Engineer: The target is CsoR, a bacterial copper-sensing transcriptional repressor.

Its sequence: MQHKLDQKLKKRAIHRAKIIRGQLDGLIKAIEGEVYCPTLLEQSLSIQGSLKSLDAFLLENHLKTHVTHQIKHEGRANQAVKELIKVFTLSNK

The starting minibinder, 80 residues long: SSAEEIDELVDEILELLNEWAEKQADNPDDPDFKLFLYVFGGVSPAEFAAATTREERLALARAAARRFTRQLRRFLKRHQ

A model of the two together, with the target as the first chain:
């Protein structure tokens, strides 16, 4: 069950990353076509939003799978805190 | 995930952090405790050194936990 869920979440993350790759390809072509700069900026900001949404997806699933489990296993609290520090550092960039 | 699912997840994380803080208030020299207070709570080394009682250290840790979970809740909801 847990391995199957990891594969399903993995596939969804890859799909979202591939969508973002297509958005970047579109931005490249718009730059080559000398599209008006504010339009390029809007596209770039949209891609940033898509990446932040992917980050939130990855983070939420990490917390669901690890933090819930670590709550039930007392001896792993320090590890859970270290992981939260790491995740907080990454999410605040 | 729905906003309600995010709130439930973040509340569970807050409970984990509060339970951990209870244990760490008896072990203030733990570098993970100091790092947690600094990164999440903005507690300077001077502020940490001034917290000489268990109750003071626990108060700092609980405030840090609330600050972290508030930021986490905001991030997860904003970037749905």
């Amino acid at each position: 069950m847990q391995h199957k869920l990891d594969q399903k979440l993995k596939k969804r993350a890859i799909h979202r990353a591939k969508i973002i790759r297509g958005q970047l390809d579109g931005l490249i072509k718009a730059i080559e076509g000398e599209v008006y700069c504010p339009t390029l900026l809007e596209q770039s900001l949209s891609i940033q939003g898509s990446l932040k949404s992917l980050d939130a997806f990855l983070l939420e699933n990490h917390l669901k799978t690890h933090v819930t489990h670590q709550i039930k296993h007392e001896g792993r609290a320090n590890q859970a805190v270290k992981e939260l520090i790491k995740v907080f550092t990454l999410s605040n960039k | 995930s729905s906003a309600e699912e995010i709130d439930e997840l973040v509340d569970e994380i807050l409970e984990l952090l509060n339970e951990w803080a209870e244990k760490q208030a008896d072990n203030p020299d733990d570098p993970d405790f100091k790092l947690f207070l600094y990164v999440f709570g903005g507690v300077s080394p001077a502020e940490f050194a001034a917290a000489t009682t268990r109750e003071e250290r626990l108060a700092l840790a609980r405030a840090a936990a609330r600050r972290f979970t508030r930021q986490l809740r905001r991030f997860l909801k904003r970037h749905q």

Where is the site?

Analyst: It lies on the target's helices, between Lys52 and Asn92, and faces binder helices 1, 2 and 4. All structures and binding effects here are computed predictions, not experimental measurements.

Engineer: What happens with Phe75 to Tyr, in binder helix 4?

Analyst: The swap is predicted to be neutral. The ring stays against target Ala56 and Leu59 and trades Asp55 for Ser91, suggesting room for a hydroxyl. The start remains the running best.

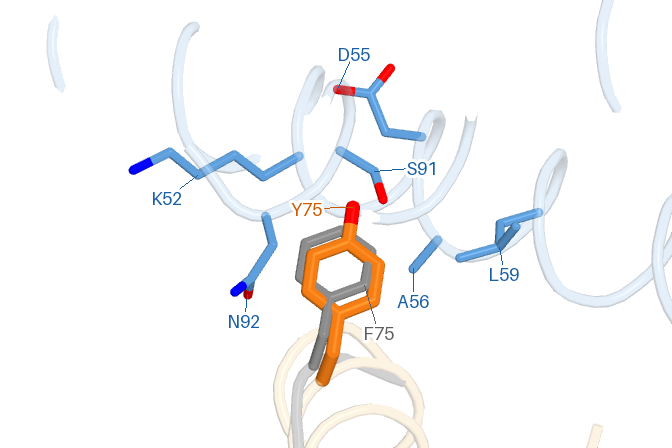
Binder Phe75 to Tyr, with the old side chain gray, the new one orange, and target residues including Ala56, Leu59 and Ser91 blue. Dashes in these pictures mark polar contacts in a single prediction; the text follows the consensus of the predictions, so the two can differ.

Engineer: And Gln71 to Met, on the same helix?

Analyst: Predicted binding is about the same. Either side chain rests against target Phe88, so that contact doesn't seem to need the amide.

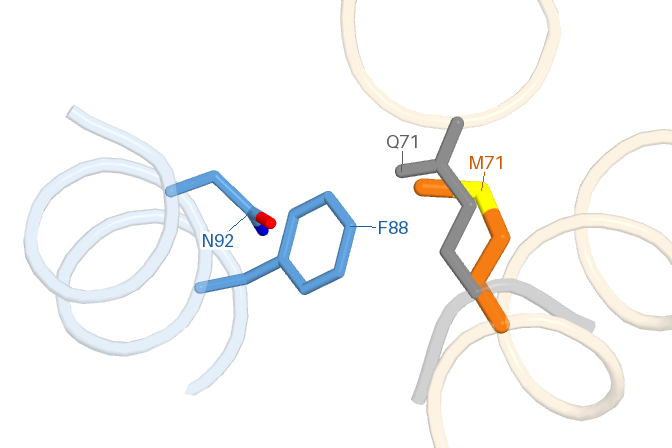
Binder Gln71 to Met, beside target Phe88 and Asn92.

Engineer: What about Val39 to Thr, in helix 2?

Analyst: It is predicted to be harmless. Valine lies against target Phe88, whereas threonine only grazes Thr89. New contacts elsewhere, including binder Phe75 with target Phe88, may compensate.

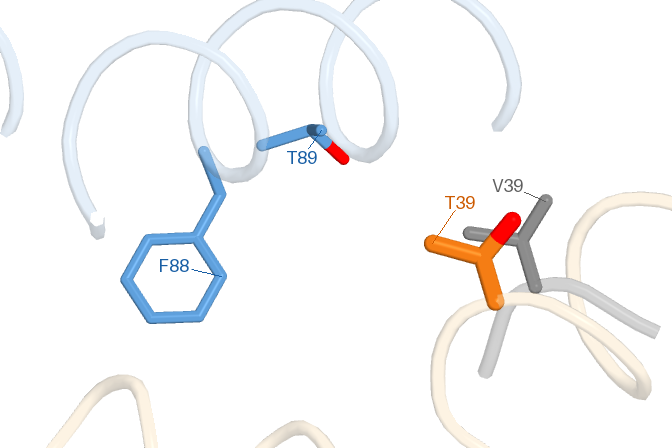
Binder Val39 to Thr, near target Phe88 and Thr89.

Engineer: Suppose Asp32 to Pro, in helix 2, accompanies Phe75 to Tyr.

Analyst: The pair is predicted to be neutral. Proline gives up the salt bridge to target Lys82 but touches both Lys82 and Asn78. The tyrosine again covers target Ala56 and Leu59.

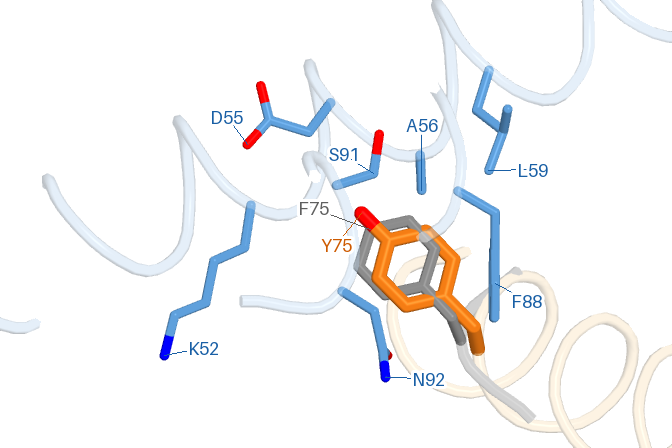
Binder Phe75 to Tyr, with target Ala56, Leu59, Phe88 and Ser91.

Engineer: How about Ser2 to Thr with Pro31 to Glu?

Analyst: Predicted binding hardly changes. These positions, in the opening loop and helix 2, have no lasting target contact before or after.

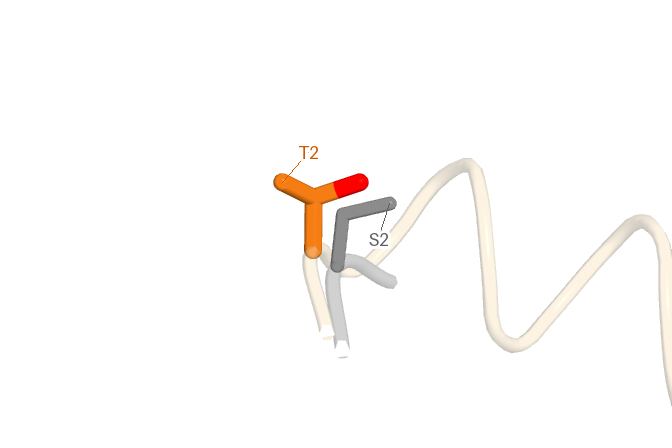
Binder Ser2 to Thr, with no target residue close enough to draw.

Engineer: And Ile6 to Glu with Asp30 to Phe?

Analyst: This variant is predicted to bind far worse. Originally, Ile6 in helix 1 brushes target Glu60, and Asp30 in a loop brushes target Asn78. The variant cannot be placed reliably, so its contacts offer no explanation. Repulsion from Glu60 is possible, but neither swap is isolated.

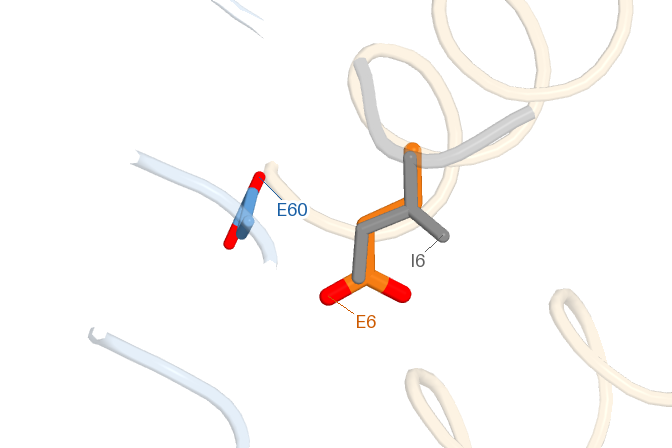
Binder Ile6 to Glu, near target Glu60.

Engineer: What about Asp30 to Asn with Leu35 to Arg?

Analyst: Predicted binding is stronger, and this becomes the running best. The glancing contact with target Asn78 turns into a hydrogen bond from Asn30. Arg35, in helix 2, leans on target Ile85 as leucine did, while binder Asp32 loses its salt bridge. The new hydrogen bond may help, though either swap could be responsible.

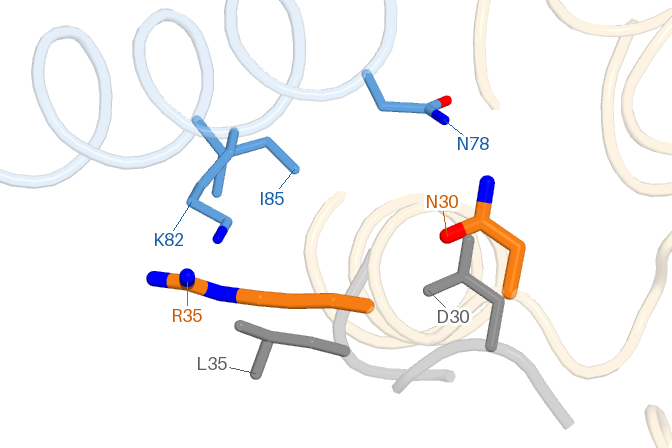
Binder Leu35 to Arg and Asp30 to Asn, with target Asn78, Lys82 and Ile85.

Engineer: From there, what does Thr69 to Ala do?

Analyst: It is predicted to be neutral. Neither side chain at this helix 4 position steadily engages the target.

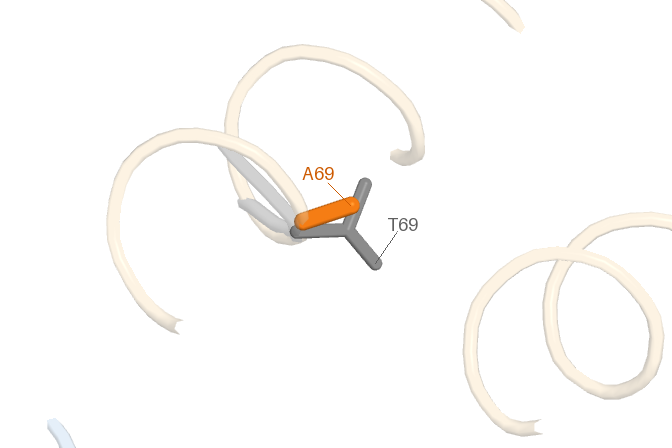
Binder Thr69 to Ala, with no target residue within drawing range.

Engineer: And Leu72 to Tyr with Phe75 to Tyr, both in helix 4?

Analyst: The variant is less likely to bind, by the model. Tyr72 keeps leucine's contacts with target Leu59, Leu63 and Phe88, but position 75 loses target Asp55, Phe88 and Ser91. Since Tyr75 alone is tolerated in the starting design, the bulkier Tyr72 may be displacing its neighbour.

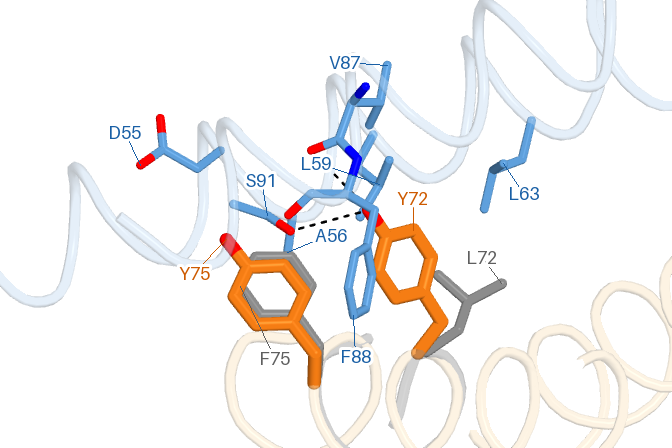
Binder Phe75 to Tyr and Leu72 to Tyr, with target Leu59, Leu63 and Phe88.

Engineer: What about Trp20 to Thr, in helix 1, with Val39 to Tyr?

Analyst: Together they are predicted to be harmful. Tryptophan spans target Ala77 and Val81 and hydrogen-bonds to Asn78, while the small threonine reaches only Val81. Binder Asn30 also loses its bond to Asn78. Closer contact between Tyr39 and target Thr89, and a new bond from binder Gln24 to Asn78, apparently don't compensate.

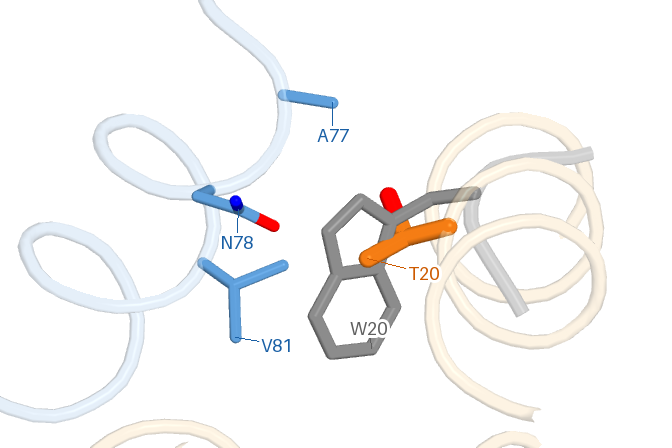
Binder Trp20 to Thr, beside target Ala77, Asn78 and Val81.

Engineer: And Val39 to Thr combined with Phe75 to Tyr?

Analyst: Predicted binding stays level. Position 39 still only skims target Ile85 and Thr89. Tyr75 adds a hydrogen bond to the backbone of target Ser91, without evident benefit.

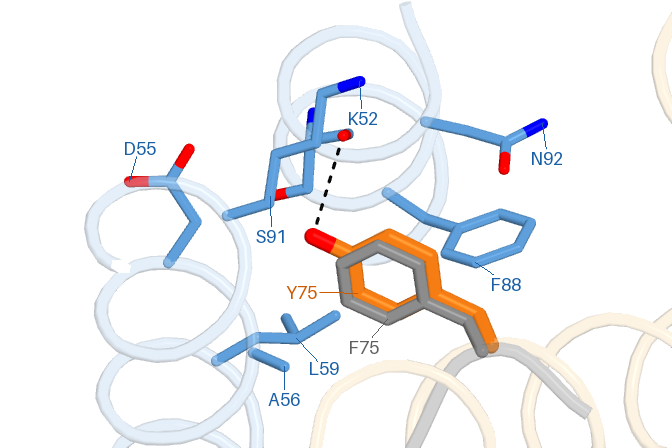
Binder Phe75 to Tyr, near target Phe88, Ser91 and Asn92.

Engineer: What if Thr69 to Ala accompanies Phe75 to Tyr?

Analyst: That is also predicted to be neutral. Position 69 stays off the interface, and the ring keeps target Ala56, Leu59 and Ser91 while losing Asp55 and Phe88. Only Asn30 and Arg35 carry forward so far.

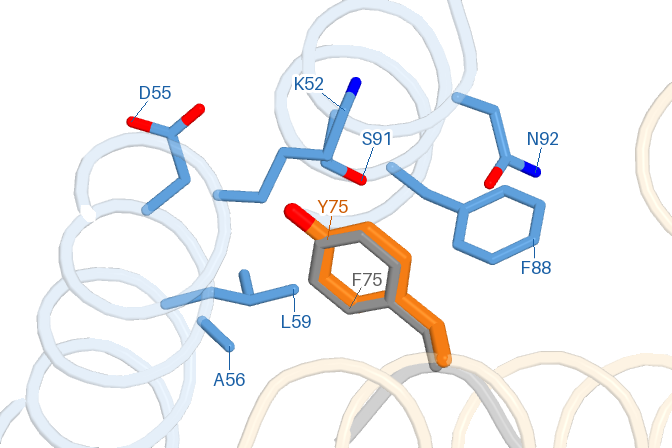
Binder Phe75 to Tyr, with target Ala56, Leu59 and Ser91.

Engineer: How about Asp32 to Val with Phe68 to Leu?

Analyst: This variant is predicted to bind better and becomes the running best. Aspartate touches only target Lys82, whereas valine also reaches Asn78 and Val81. Leu68, in helix 4, retains target Leu84 and Phe88, and binder Leu17 gains Leu84. A nonpolar side chain plausibly suits Val81, but the swaps' effects can't be separated.

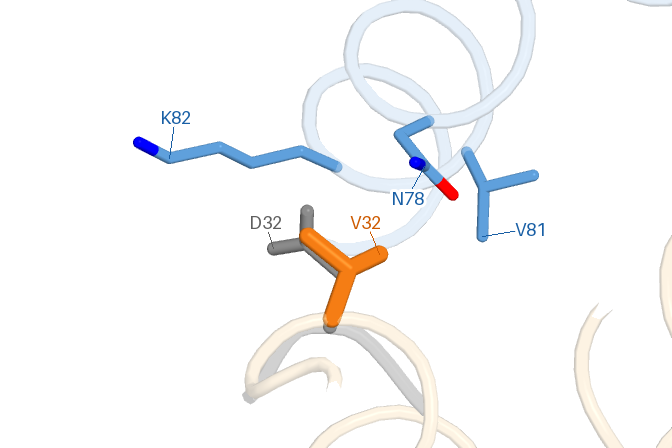
Binder Asp32 to Val, beside target Asn78, Val81 and Lys82.

Engineer: And Leu72 to Val with Leu76 to Tyr?

Analyst: Predicted binding is much weaker. Leu76, in helix 4, nestles against target Ala56, Leu59 and Glu60, but tyrosine merely brushes Ala56 and Glu60, perhaps being too large to settle there. Val72 keeps target Leu63 and adds Phe88. Binder Glu5 also ends up near the like-charged target Glu60.

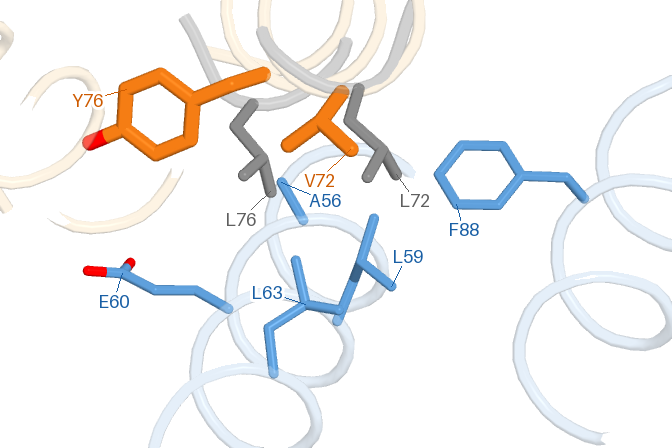
Binder Leu76 to Tyr and Leu72 to Val, with target Ala56, Glu60 and Leu63.

Engineer: What does Phe36 to Leu do, in helix 2?

Analyst: It is predicted to be beneficial and joins the running best. Phenylalanine only grazes target Val81 and Ile85, while leucine sits against Ile85. Binder Leu17, Leu72 and Phe75 gain contacts, though Val39 and Leu68 lose some. The smaller hydrophobic side chain may let the helices seat better.

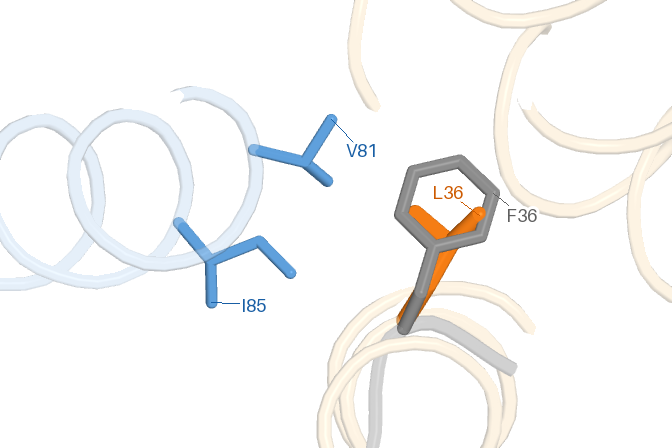
Binder Phe36 to Leu, beside target Val81 and Ile85.

Engineer: And Phe40 to His with His79 to Asn?

Analyst: The pair is predicted to be deleterious. In helix 2, His40 keeps target Ile85 but exchanges contact with Phe88 for a hydrogen bond to Thr89. In helix 4, Asn79 preserves the contacts with target Lys52 and Ser53, so lost aromatic packing at position 40 seems the likelier cause.

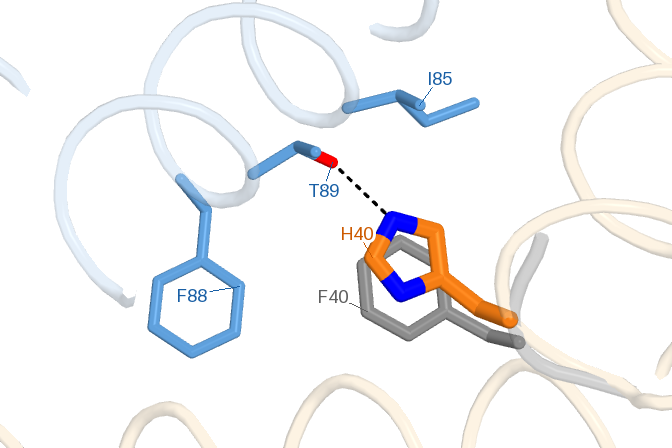
Binder Phe40 to His, with target Ile85, Phe88 and Thr89.

Engineer: What about Ser1 to Asp with Leu16 to Thr?

Analyst: By the model, this variant is far less likely to bind. The binder's first residue loses its hydrogen bond to target Glu60, which now has binder Glu5 nearby. In helix 1, Leu16 spans target Thr68, Ile71 and Lys72, while threonine retains only Ile71. Charge repulsion and reduced packing could both contribute.

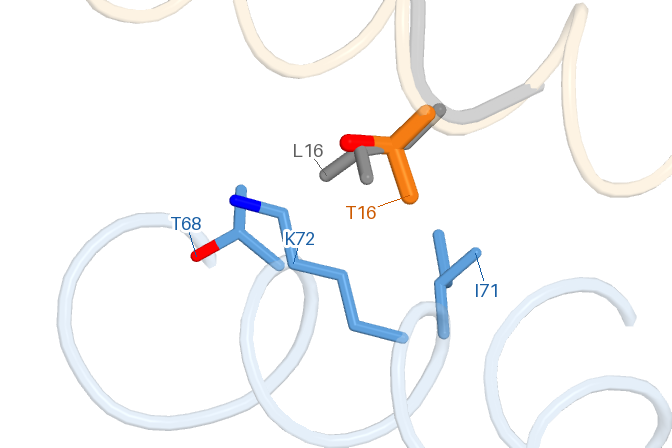
Binder Leu16 to Thr, near target Thr68, Ile71 and Lys72.

Engineer: How does Val39 to Thr fare on this running best?

Analyst: It is again predicted to be harmless. Valine scarcely reaches target Thr89, and the similarly shaped threonine only skims Ile85 and Thr89, so little seems at stake.

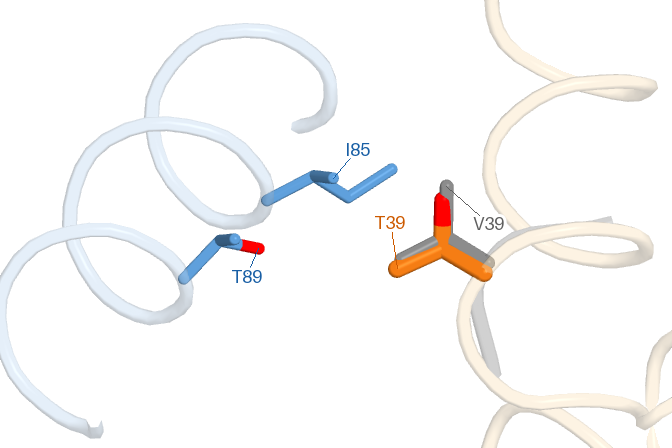
Binder Val39 to Thr, near target Ile85 and Thr89.

Engineer: And Val32 to Met with Phe75 to Met?

Analyst: The variant is predicted to bind much worse. Position 32 loses target Asn78 and Val81, keeping Lys82. Phe75 covers target Asp55, Ala56, Leu59, Phe88, Ser91 and Asn92, of which methionine keeps only Ser91. Flexible chains may be poor substitutes for a compact branch and a flat ring.

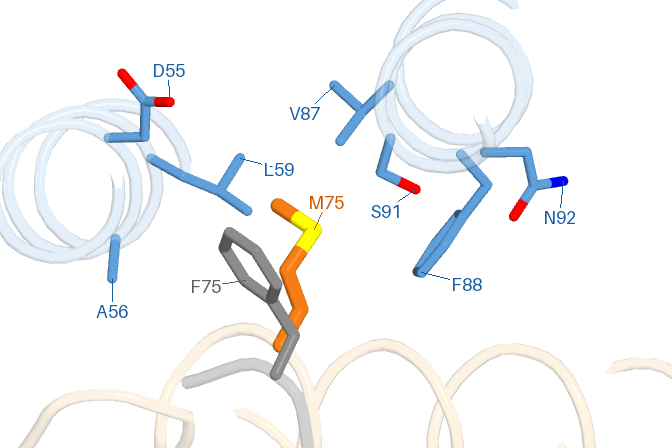
Binder Phe75 to Met, with target Ala56, Leu59, Phe88 and Ser91.

Engineer: Which design is best overall?

Analyst: The one carrying Asp30 to Asn, Asp32 to Val, Leu35 to Arg, Phe36 to Leu and Phe68 to Leu. It is predicted to bind far better than the start, with a confidently modelled interface.

Its sequence: SSAEEIDELVDEILELLNEWAEKQADNPDNPVFKRLLYVFGGVSPAEFAAATTREERLALARAAARRLTRQLRRFLKRHQ

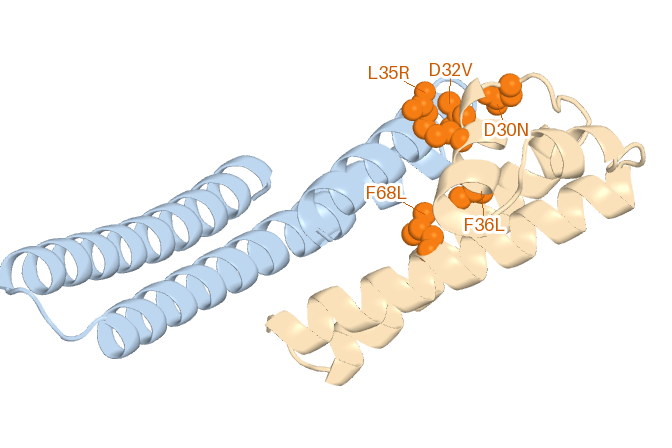
The final complex, with the target pale blue, the binder pale orange, and side chains that differ from the start as orange spheres.

Engineer: What does this target want from a binder?

Analyst: The predictions favor broad, closely fitted hydrophobic contact. On helix 1, that means Leu9 and Ile13 against target Leu63, Leu16 against target Ile71, and the large Trp20 over target Ala77 and Val81. On helix 4, it means leucines at 72 and 76 around target Leu59, and an aromatic ring, Phe or Tyr, at 75.

Around helix 2, they favor Asn30 hydrogen-bonding to target Asn78, compact Val32 by target Val81, Arg35 and Leu36 on target Ile85, and Phe40 on target Phe88. Of the retained swaps, only Leu36 shows its benefit in isolation. Binder positions 2, 31, 69 and 71 tolerate the swaps tried, as 39 does threonine.

The predictions argue against shrinking binder residues 16 or 20, tyrosine at 72 or 76, histidine at 40, methionines at 32 and 75, and extra acidic residues near target Glu60. Each of those cautions is inferred from paired swaps.